LolD is the ATP-binding subunit of the bacterial transporter that releases lipoproteins from the inner membrane. The site addressed here combined helices and loops, with a hydrophobic patch bordered by charged and polar side chains.

Target sequence: MEQQQGAEDVPVIYLHEIKRQYLQGEVPLTILDGAKLALWAGQSVALVAPSGSGKSTLLHIAGLLEAPDSGEVYVNGAPTSQLPDIERTQLRRTDIGFVYQSHRLLPEFSALENVMLPQMIRGLKKSESVKRAKEILGYLGLGDRITHRPAELSGGEQQRVAIARAVANAPRVLFADEPTGNLDPHTADHVFQALMQLVKATRVSMLIATHNMELAGRMDRRVSLSDGQVVELE

Starting minibinder, 84 residues: RWDEVRRKAFAHLTDPVDLALDELIIKKLAARPDAVLSDDNYQDFLDSDADGDDDNDDLNELLRRFSPRRVRRLFQLVERAAHQ

The two are predicted to dock like this:
């Protein structure tokens, strides 16, 4: 049973009546139309929806990477729409991690340096950033690969480095957009297991957009998008 | 102010690391408002610590590792947005 009560009864992320519309040519395309979603510490949530349904838009709005047209995103119970941009940026640096289908690692930097960078941007000393990066990479089975550049790593190794980078600042929530979509099934299972171990070990709240129903079935909750709204699945 | 410039220049970026980098670029531009950036001198600009803040020495060293083309592109986006 996921913990949703007590002094920690505040969701890590709460989306309240989120609306988002784009223009496709001159025709309005409503992506989100009153979407609501609560994400709780230690909880893994699968977002299962067809391509083009607004999964990435939902993740980007929840992760403060894109502003909604209306509604509110709460982080740790505090509204974010009235915050100065600097404070929203600080939340992204400290509380929010993101993993993409394409790893997006910086090719100029080693695995270790890719994981150090978000920590140093946050203001941690280099020595502390190195120590934490080594610990995270070692936990993910990459202790012998930390000096390799992305081009020298397999796809699964690259994705585990991307996961390490995303959690380097010990975020409260991790968003993943099809994190295993480019991987063969065996490697995909390995990366997925790493994500689930992180939820257990750190109590990070996790929202994973995926079309893989087998992986979705192994998570705590499953949600989908229907008519611009978040619906719970069994 | 620089909040608006940042918002316009980096609205297309969806990676938290890229967004965090734009904060650093805008801070450096704000500290040196008369700087003229080119392909030949942007690294000297990044290495310059004109505001006297030494907390970022290690970060500045790491930023020197970015490709010149990538860093220059980020500065151009900020510069264009600031002067529209």
């Amino acid at each position: 049973m996921e913990q949703q009560q007590g002094a920690e009864d505040v969701p890590v992320i709460y989306l309240h009546e989120i609306k988002r519309q784009y223009l496709q040519g001159e025709v309005p395309l409503t992506i989100l139309d009153g979407a609501k979603l609560a994400l709780w510490a230690g909880q893994s949530v699968a977002l299962v929806a067809p391509s083009g349904s607004g999964k990435s838009t939902l993740l980007h709005i929840a992760g403060l990477l894109e502003a909604p047209d209306s509604g509110e995103v709460y982080v740790n119970g505090a509204p974010t729409s009235q915050l100065p941009d600097i404070e929203r940026t600080q939340l992204r640096r400290t509380d929010i991690g993101f993993v993409y289908q394409s790893h997006r690692l910086l090719p100029e930097f080693s695995a270790l340096e890719n994981v150090m960078l978000p920590q140093m941007i946050r203001g941690l000393k280099k020595s502390e950033s190195v120590k934490r990066a080594k610990e995270i990479l070692g936990y993910l089975g990459l202790g012998d690969r930390i000096t390799h550049r992305p081009a020298e790593l397999s796809g699964g190794e690259q994705q585990r480095v991307a996961i390490a980078r995303a959690v380097a600042n010990a975020p409260r929530v991790l968003f993943a957009d099809e994190p295993t979509g480019n991987l063969d099934p065996h490697t995909a299972d390995h990366v997925f297991q790493a994500l689930m171990q992180l939820v257990k070990a750190t109590r990070v709240s996790m929202l994973i957009a995926t079309h893989n129903m087998e992986l979705a079935g192994r998570m705590d909750r499953r949600v989908s998008l229907s008519d611009g709204q978040v619906v719970e699945l069994e | 102010r620089w909040d608006e410039v940042r918002r316009k220049a980096f609205a297309h970026l969806t990676d938290p690391v890229d967004l965090a980098l734009d904060e650093l670029i805008i801070k450096k531009l704000a500290a040196r408002p008369d700087a003229v950036l080119s392909d030949d001198n942007y690294q000297d600009f990044l290495d310059s610590d004109a505001d006297g803040d030494d907390d970022n020495d290690d970060l500045n060293e790491l930023l020197r590792r970015f490709s010149p083309r990538r860093v220059r592109r980020l500065f151009q986006l900020v510069e264009r947005a600031a002067h529209q």

The patch comprised target L106, F109, L117, M120 and I121, and the site extended to target Y100, R104 and the helix beginning at D85. All structures and changes in binding were computed, not measured in a laboratory. Each candidate was made from the baseline, the best design up to that point, and compared with it. Residues belong to the binder unless identified as the target's.

## Candidate 1: S67->E and R70->M

The backbone of loop residue S67 hydrogen-bonded to target E108, while R70 in helix 5 grazed target L106. Owing to S67->E and R70->M together, the complex was predicted to weaken, and the baseline stood. The candidate could not be placed reliably on the target, and neither swap could be blamed alone.

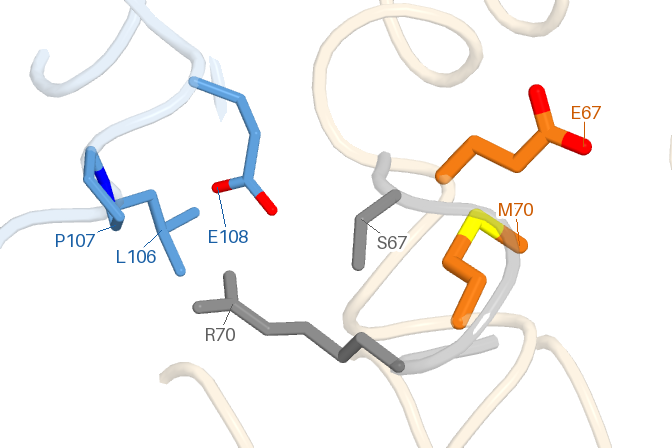
S67->E and R70->M, laid onto the earlier pose, are shown near target L106, P107 and E108, with old side chains gray, new ones orange and target residues blue. Only one of the repeated predictions is pictured each time, with dashes for its possible hydrogen bonds; the text goes by what most predictions agree on, which may be fewer bonds.

## Candidate 2: F66->I

Loop residue F66 rested against target L106 and F109. Once F66->I was in the sequence, predicted affinity was higher, and this became the baseline. Isoleucine kept only the contact with target F109, suggesting that a compact aliphatic group fitted this edge of the patch better than a ring.

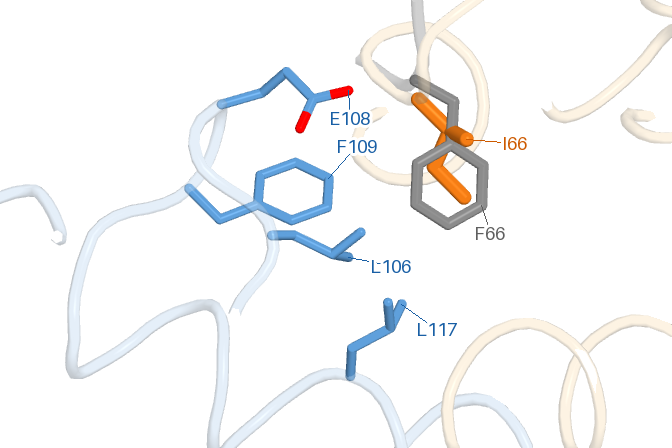
F66->I is shown with target L106, E108, F109 and L117.

## Candidate 3: L62->E

L62 in helix 4 lay against target E113, L117 and M120. Carrying L62->E, the binder was expected to bind less readily, so leucine stayed. No dependable pose emerged, but a carboxylate would plausibly be unwelcome between hydrophobic side chains and another glutamate.

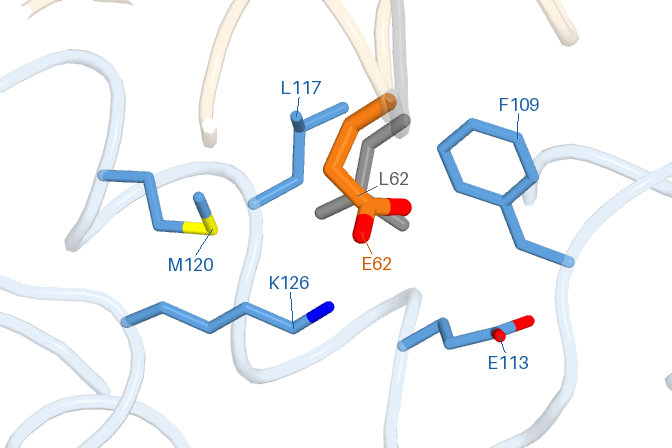
L62->E is shown among target F109, E113, L117, M120 and K126.

## Candidate 4: L24->V

L24 in helix 2 had no consistent contact with the target. With L24->V, the modelled complex strengthened, and the swap was kept. Valine met target I121 and the pose shifted: T14, D15 and P16 gained contacts with target H60, Y100 and L65, respectively, while others were lost, including that of L62 with target L117. The shorter side chain may have let the whole binder settle differently.

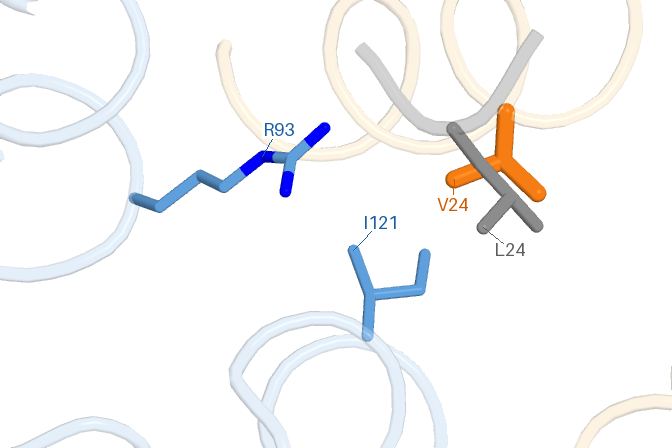
L24->V is shown with target R93 and I121.

## Candidate 5: F10->S and V17->I

F10 in helix 1 made no lasting target contact, whereas V17 in helix 2 touched target P118 and R165. Once F10->S and V17->I were present, computed affinity rose, and both entered the baseline. S10 also lacked a regular partner, but I17 reached target L106 and L117 as well as R165. D3 gained contacts with target P84 and the D85 backbone, while D15 lost its salt bridge to target R165. Fuller packing by isoleucine was a plausible cause, although the swaps were never separated.

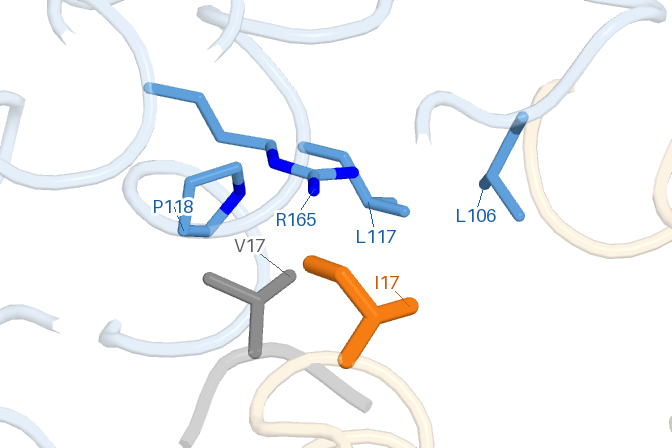
V17->I is shown with target L106, L117, P118 and R165.

## Candidate 6: I66->Y

I66 leaned on target F109. Bearing I66->Y, the binder was predicted to bind far less readily, and the swap was dropped. Tyrosine found no stable contact, and D3 lost its hold on target P84 and D85. The bulky ring and its hydroxyl probably fitted poorly enough to disturb distant parts of the interface.

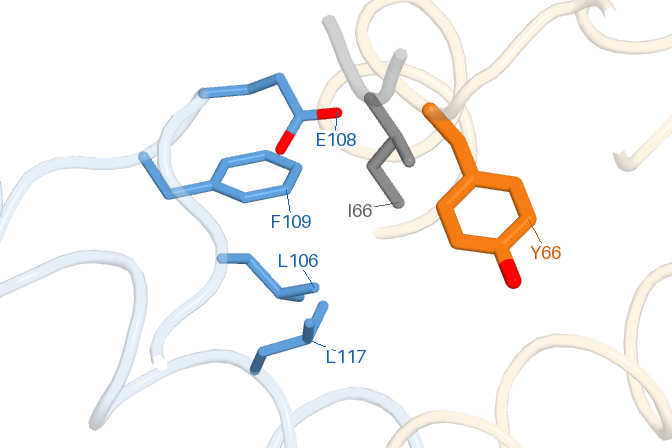
I66->Y is shown beside target L106, E108, F109 and L117.

## Candidate 7: I66->F

I66->F replaced the isoleucine on target F109 with the original phenylalanine. Owing to this swap, the modelled complex weakened greatly, and isoleucine remained. The ring touched target L106, F109 and L117, so wider contact did not mean a better design. Every comparison at this position pointed to a preference for the smaller, branched side chain.

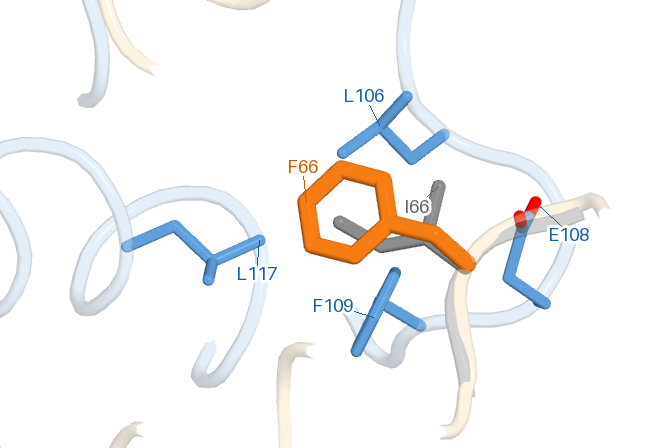
I66->F is shown near target L106, E108, F109 and L117.

## Candidate 8: D47->A

D47 in helix 3 had no regular partner on the target. With D47->A in the sequence, predicted affinity was higher, giving a new baseline. Alanine had no partner either, so contacts did not explain the gain. It may have stabilized the helix, since alanine favors helices and removed a charge from an acidic stretch.

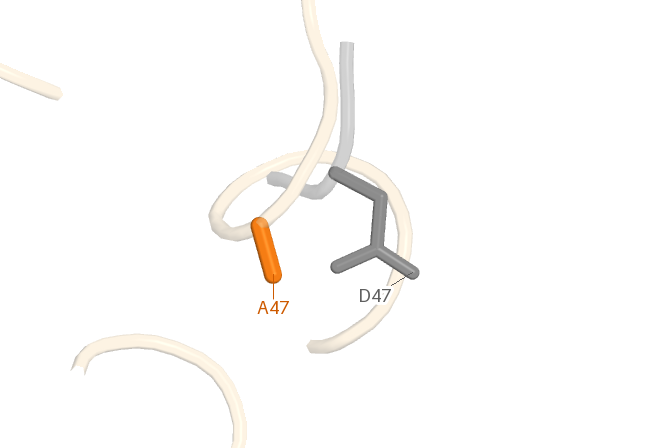
D47->A is shown with no target residue near enough to draw.

## Candidate 9: D3->A

D3 in helix 1 sat against target P84 and D85 and hydrogen-bonded to the backbone of target D85 and I86, despite the nearby like charge. Given D3->A, the binder was expected to engage less readily, and the baseline held. Alanine kept none of these contacts, and R6 parted from target I86. The aspartate had probably capped the start of the target helix, a benefit that outweighed the repulsion.

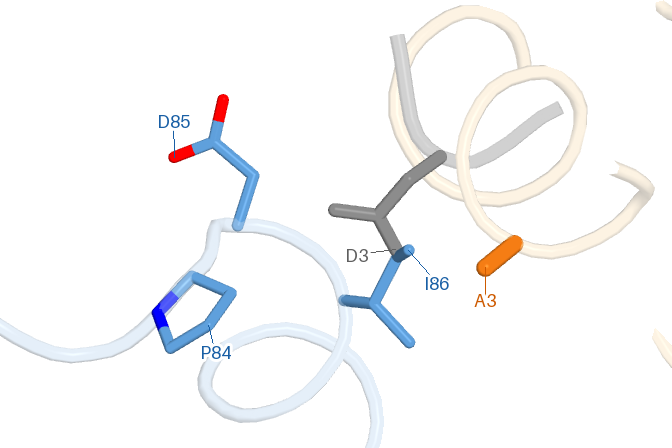
D3->A is shown with target P84, D85 and I86.

## Candidate 10: D3->S

D3->S put a small hydroxyl group in place of the carboxylate bonded to that target backbone. As a result, the complex was predicted to weaken sharply, and aspartate stayed. Serine only brushed target D85, and I17 lost target L106. Serine was presumably too short to reproduce the hydrogen bonds.

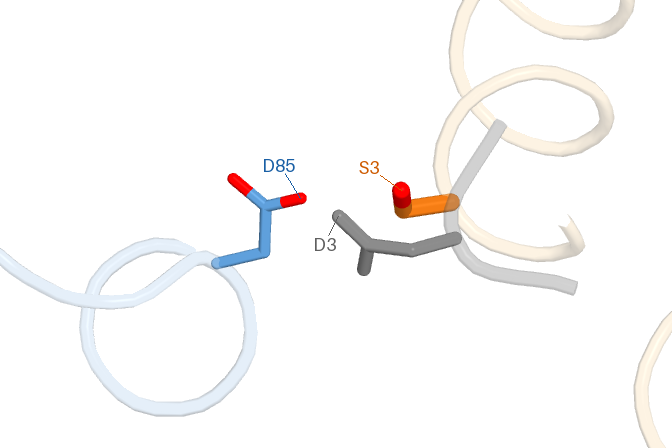
D3->S is shown near target D85, with the old binder laid onto the new pose.

## Candidate 11: D3->N

D3->N preserved the shape of the aspartate beside target P84, D85 and I86 but removed its charge. Once it was in place, computed affinity was far lower, and the swap was set aside. Asparagine touched target D85 without the backbone hydrogen bonds, suggesting that the carboxylate itself mattered. The contacts did not explain why alanine had cost less than either polar replacement.

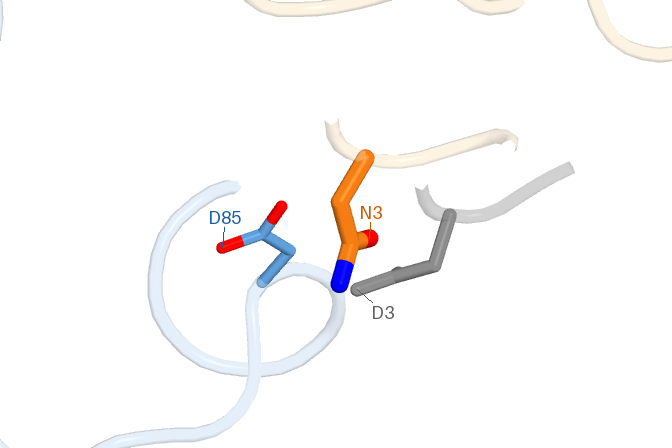
D3->N is shown beside target D85, with the old binder overlaid on the new pose.

## Candidate 12: L59->Q

L59 in helix 4 covered target M120 and I121. Carrying L59->Q, the binder was predicted to bind less readily, so leucine was retained. Glutamine still touched target M120 and hydrogen-bonded to its backbone, but both it and V24 lost target I121, which L21 now met. The new bond apparently did not repay the disrupted hydrophobic packing.

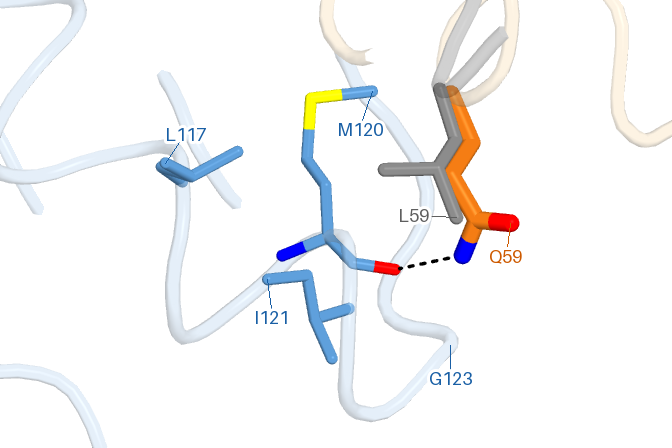
L59->Q is shown with target L117, M120, I121 and G123.

## Candidate 13: L13->M

Loop residue L13 made only glancing contact with target L65. Owing to L13->M, the modelled complex weakened greatly, and the baseline was unchanged. Methionine touched that residue just as lightly. Elsewhere, D15 gained contacts with target Y100 and R165, while D3 lost contacts with target P84 and D85. The cost may have come from this redistribution, since little changed locally.

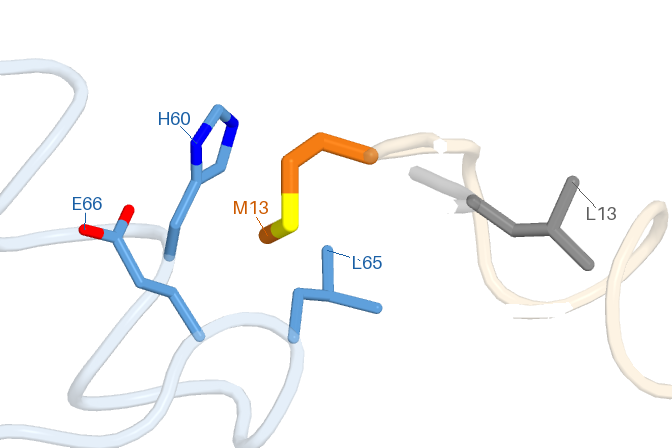
L13->M is shown near target H60, L65 and E66.

## Candidate 14: L19->Q

L19 in helix 2 skimmed target L65 and R92. Once L19->Q was in the sequence, predicted affinity was lower, and the swap was not kept. Glutamine hydrogen-bonded to target R92, but I17 lost target L106. A polar group must shed water to form such a bond, which may have left too little gain to offset the lost packing.

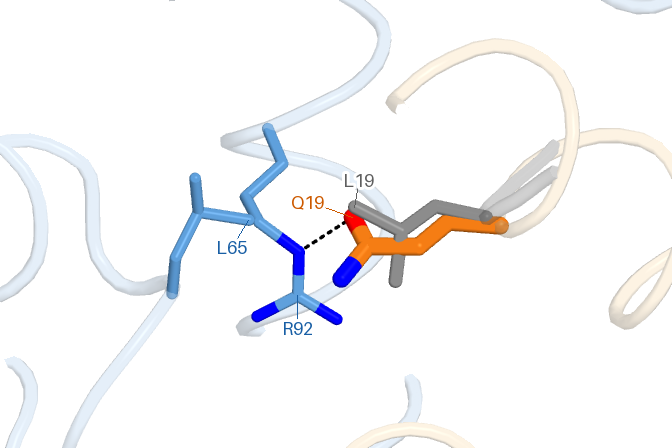
L19->Q is shown with target L65 and R92.

## Candidate 15: T14->Q

Loop residue T14 touched target H60 and hydrogen-bonded to target R104, while its backbone bonded to target Y100. With T14->Q, the binder was expected to bind much less readily, and threonine stayed. Of these contacts only the backbone bond survived, and D3 again lost contacts with target P84 and D85. Glutamine was probably too long to put its polar group where the hydroxyl had been.

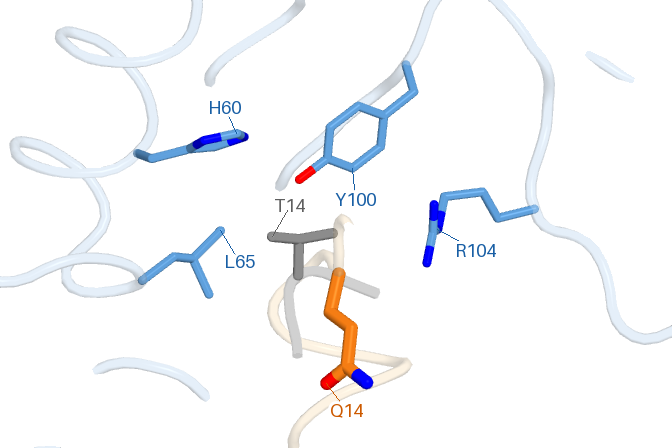
T14->Q is shown among target H60, L65, Y100 and R104.

## Candidate 16: T14->W

T14->W put a large ring where threonine had met target H60, Y100 and R104. Because of this swap, the computed complex weakened greatly, and the baseline stood. Tryptophan spread over target H60, L65, E66 and Y100 and kept the backbone bond. However, the bond to target R104 disappeared, as did those from D3 to the target backbone. Added surface seemingly could not replace well-placed hydrogen bonds.

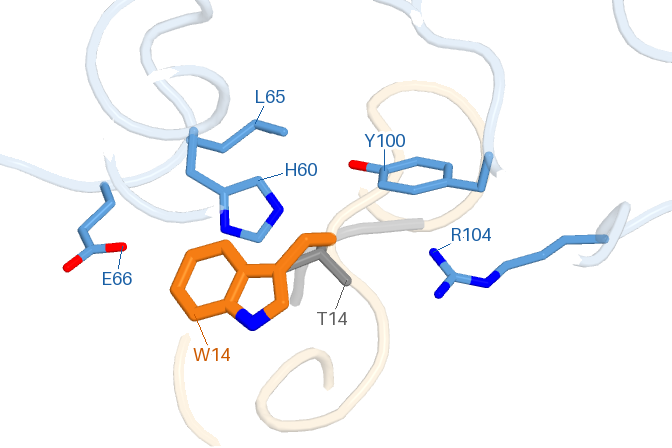
T14->W is shown among target H60, L65, E66, Y100 and R104.

## What the predictions favored

The best design was candidate 8, which combined F10->S, V17->I, L24->V, D47->A and F66->I. It was predicted to bind far better than the start, and its interface was modelled with confidence.

Final sequence: RWDEVRRKASAHLTDPIDLALDEVIIKKLAARPDAVLSDDNYQDFLASDADGDDDNDDLNELLRRISPRRVRRLFQLVERAAHQ

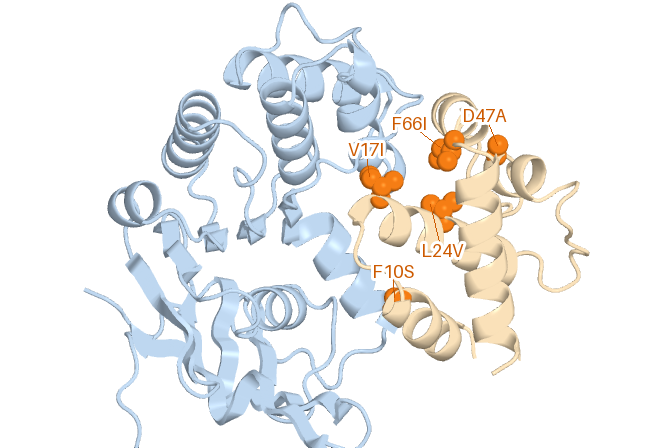
The whole final complex is shown with the target pale blue, the binder pale orange and side chains that differ from the start as orange spheres.

On LolD's hydrophobic patch, the predictions favored aliphatic side chains: leucine at binder positions 59 and 62 over target M120 and its neighbors, valine at 24 against target I121, and isoleucine at 66 against target F109. Isoleucine at 17 also reached the patch, though it was tested only alongside serine at 10. Away from the interface, alanine was preferred to aspartate at 47.

Around the patch, they favored specific polar anchors: aspartate at 3 for the backbone of target D85 and I86, and threonine at 14 for target H60, Y100 and R104. R65 formed a salt bridge with target E113, and the S67 backbone bonded to target E108, but neither position was varied alone.

The swaps to avoid, by these predictions, were aromatic rings at 66, glutamate at 62, glutamine at 19 or 59, methionine at 13, neutral residues at 3 and larger ones at 14. An extra hydrogen bond or a broader contact was a poor trade when it displaced hydrophobic packing or a polar anchor.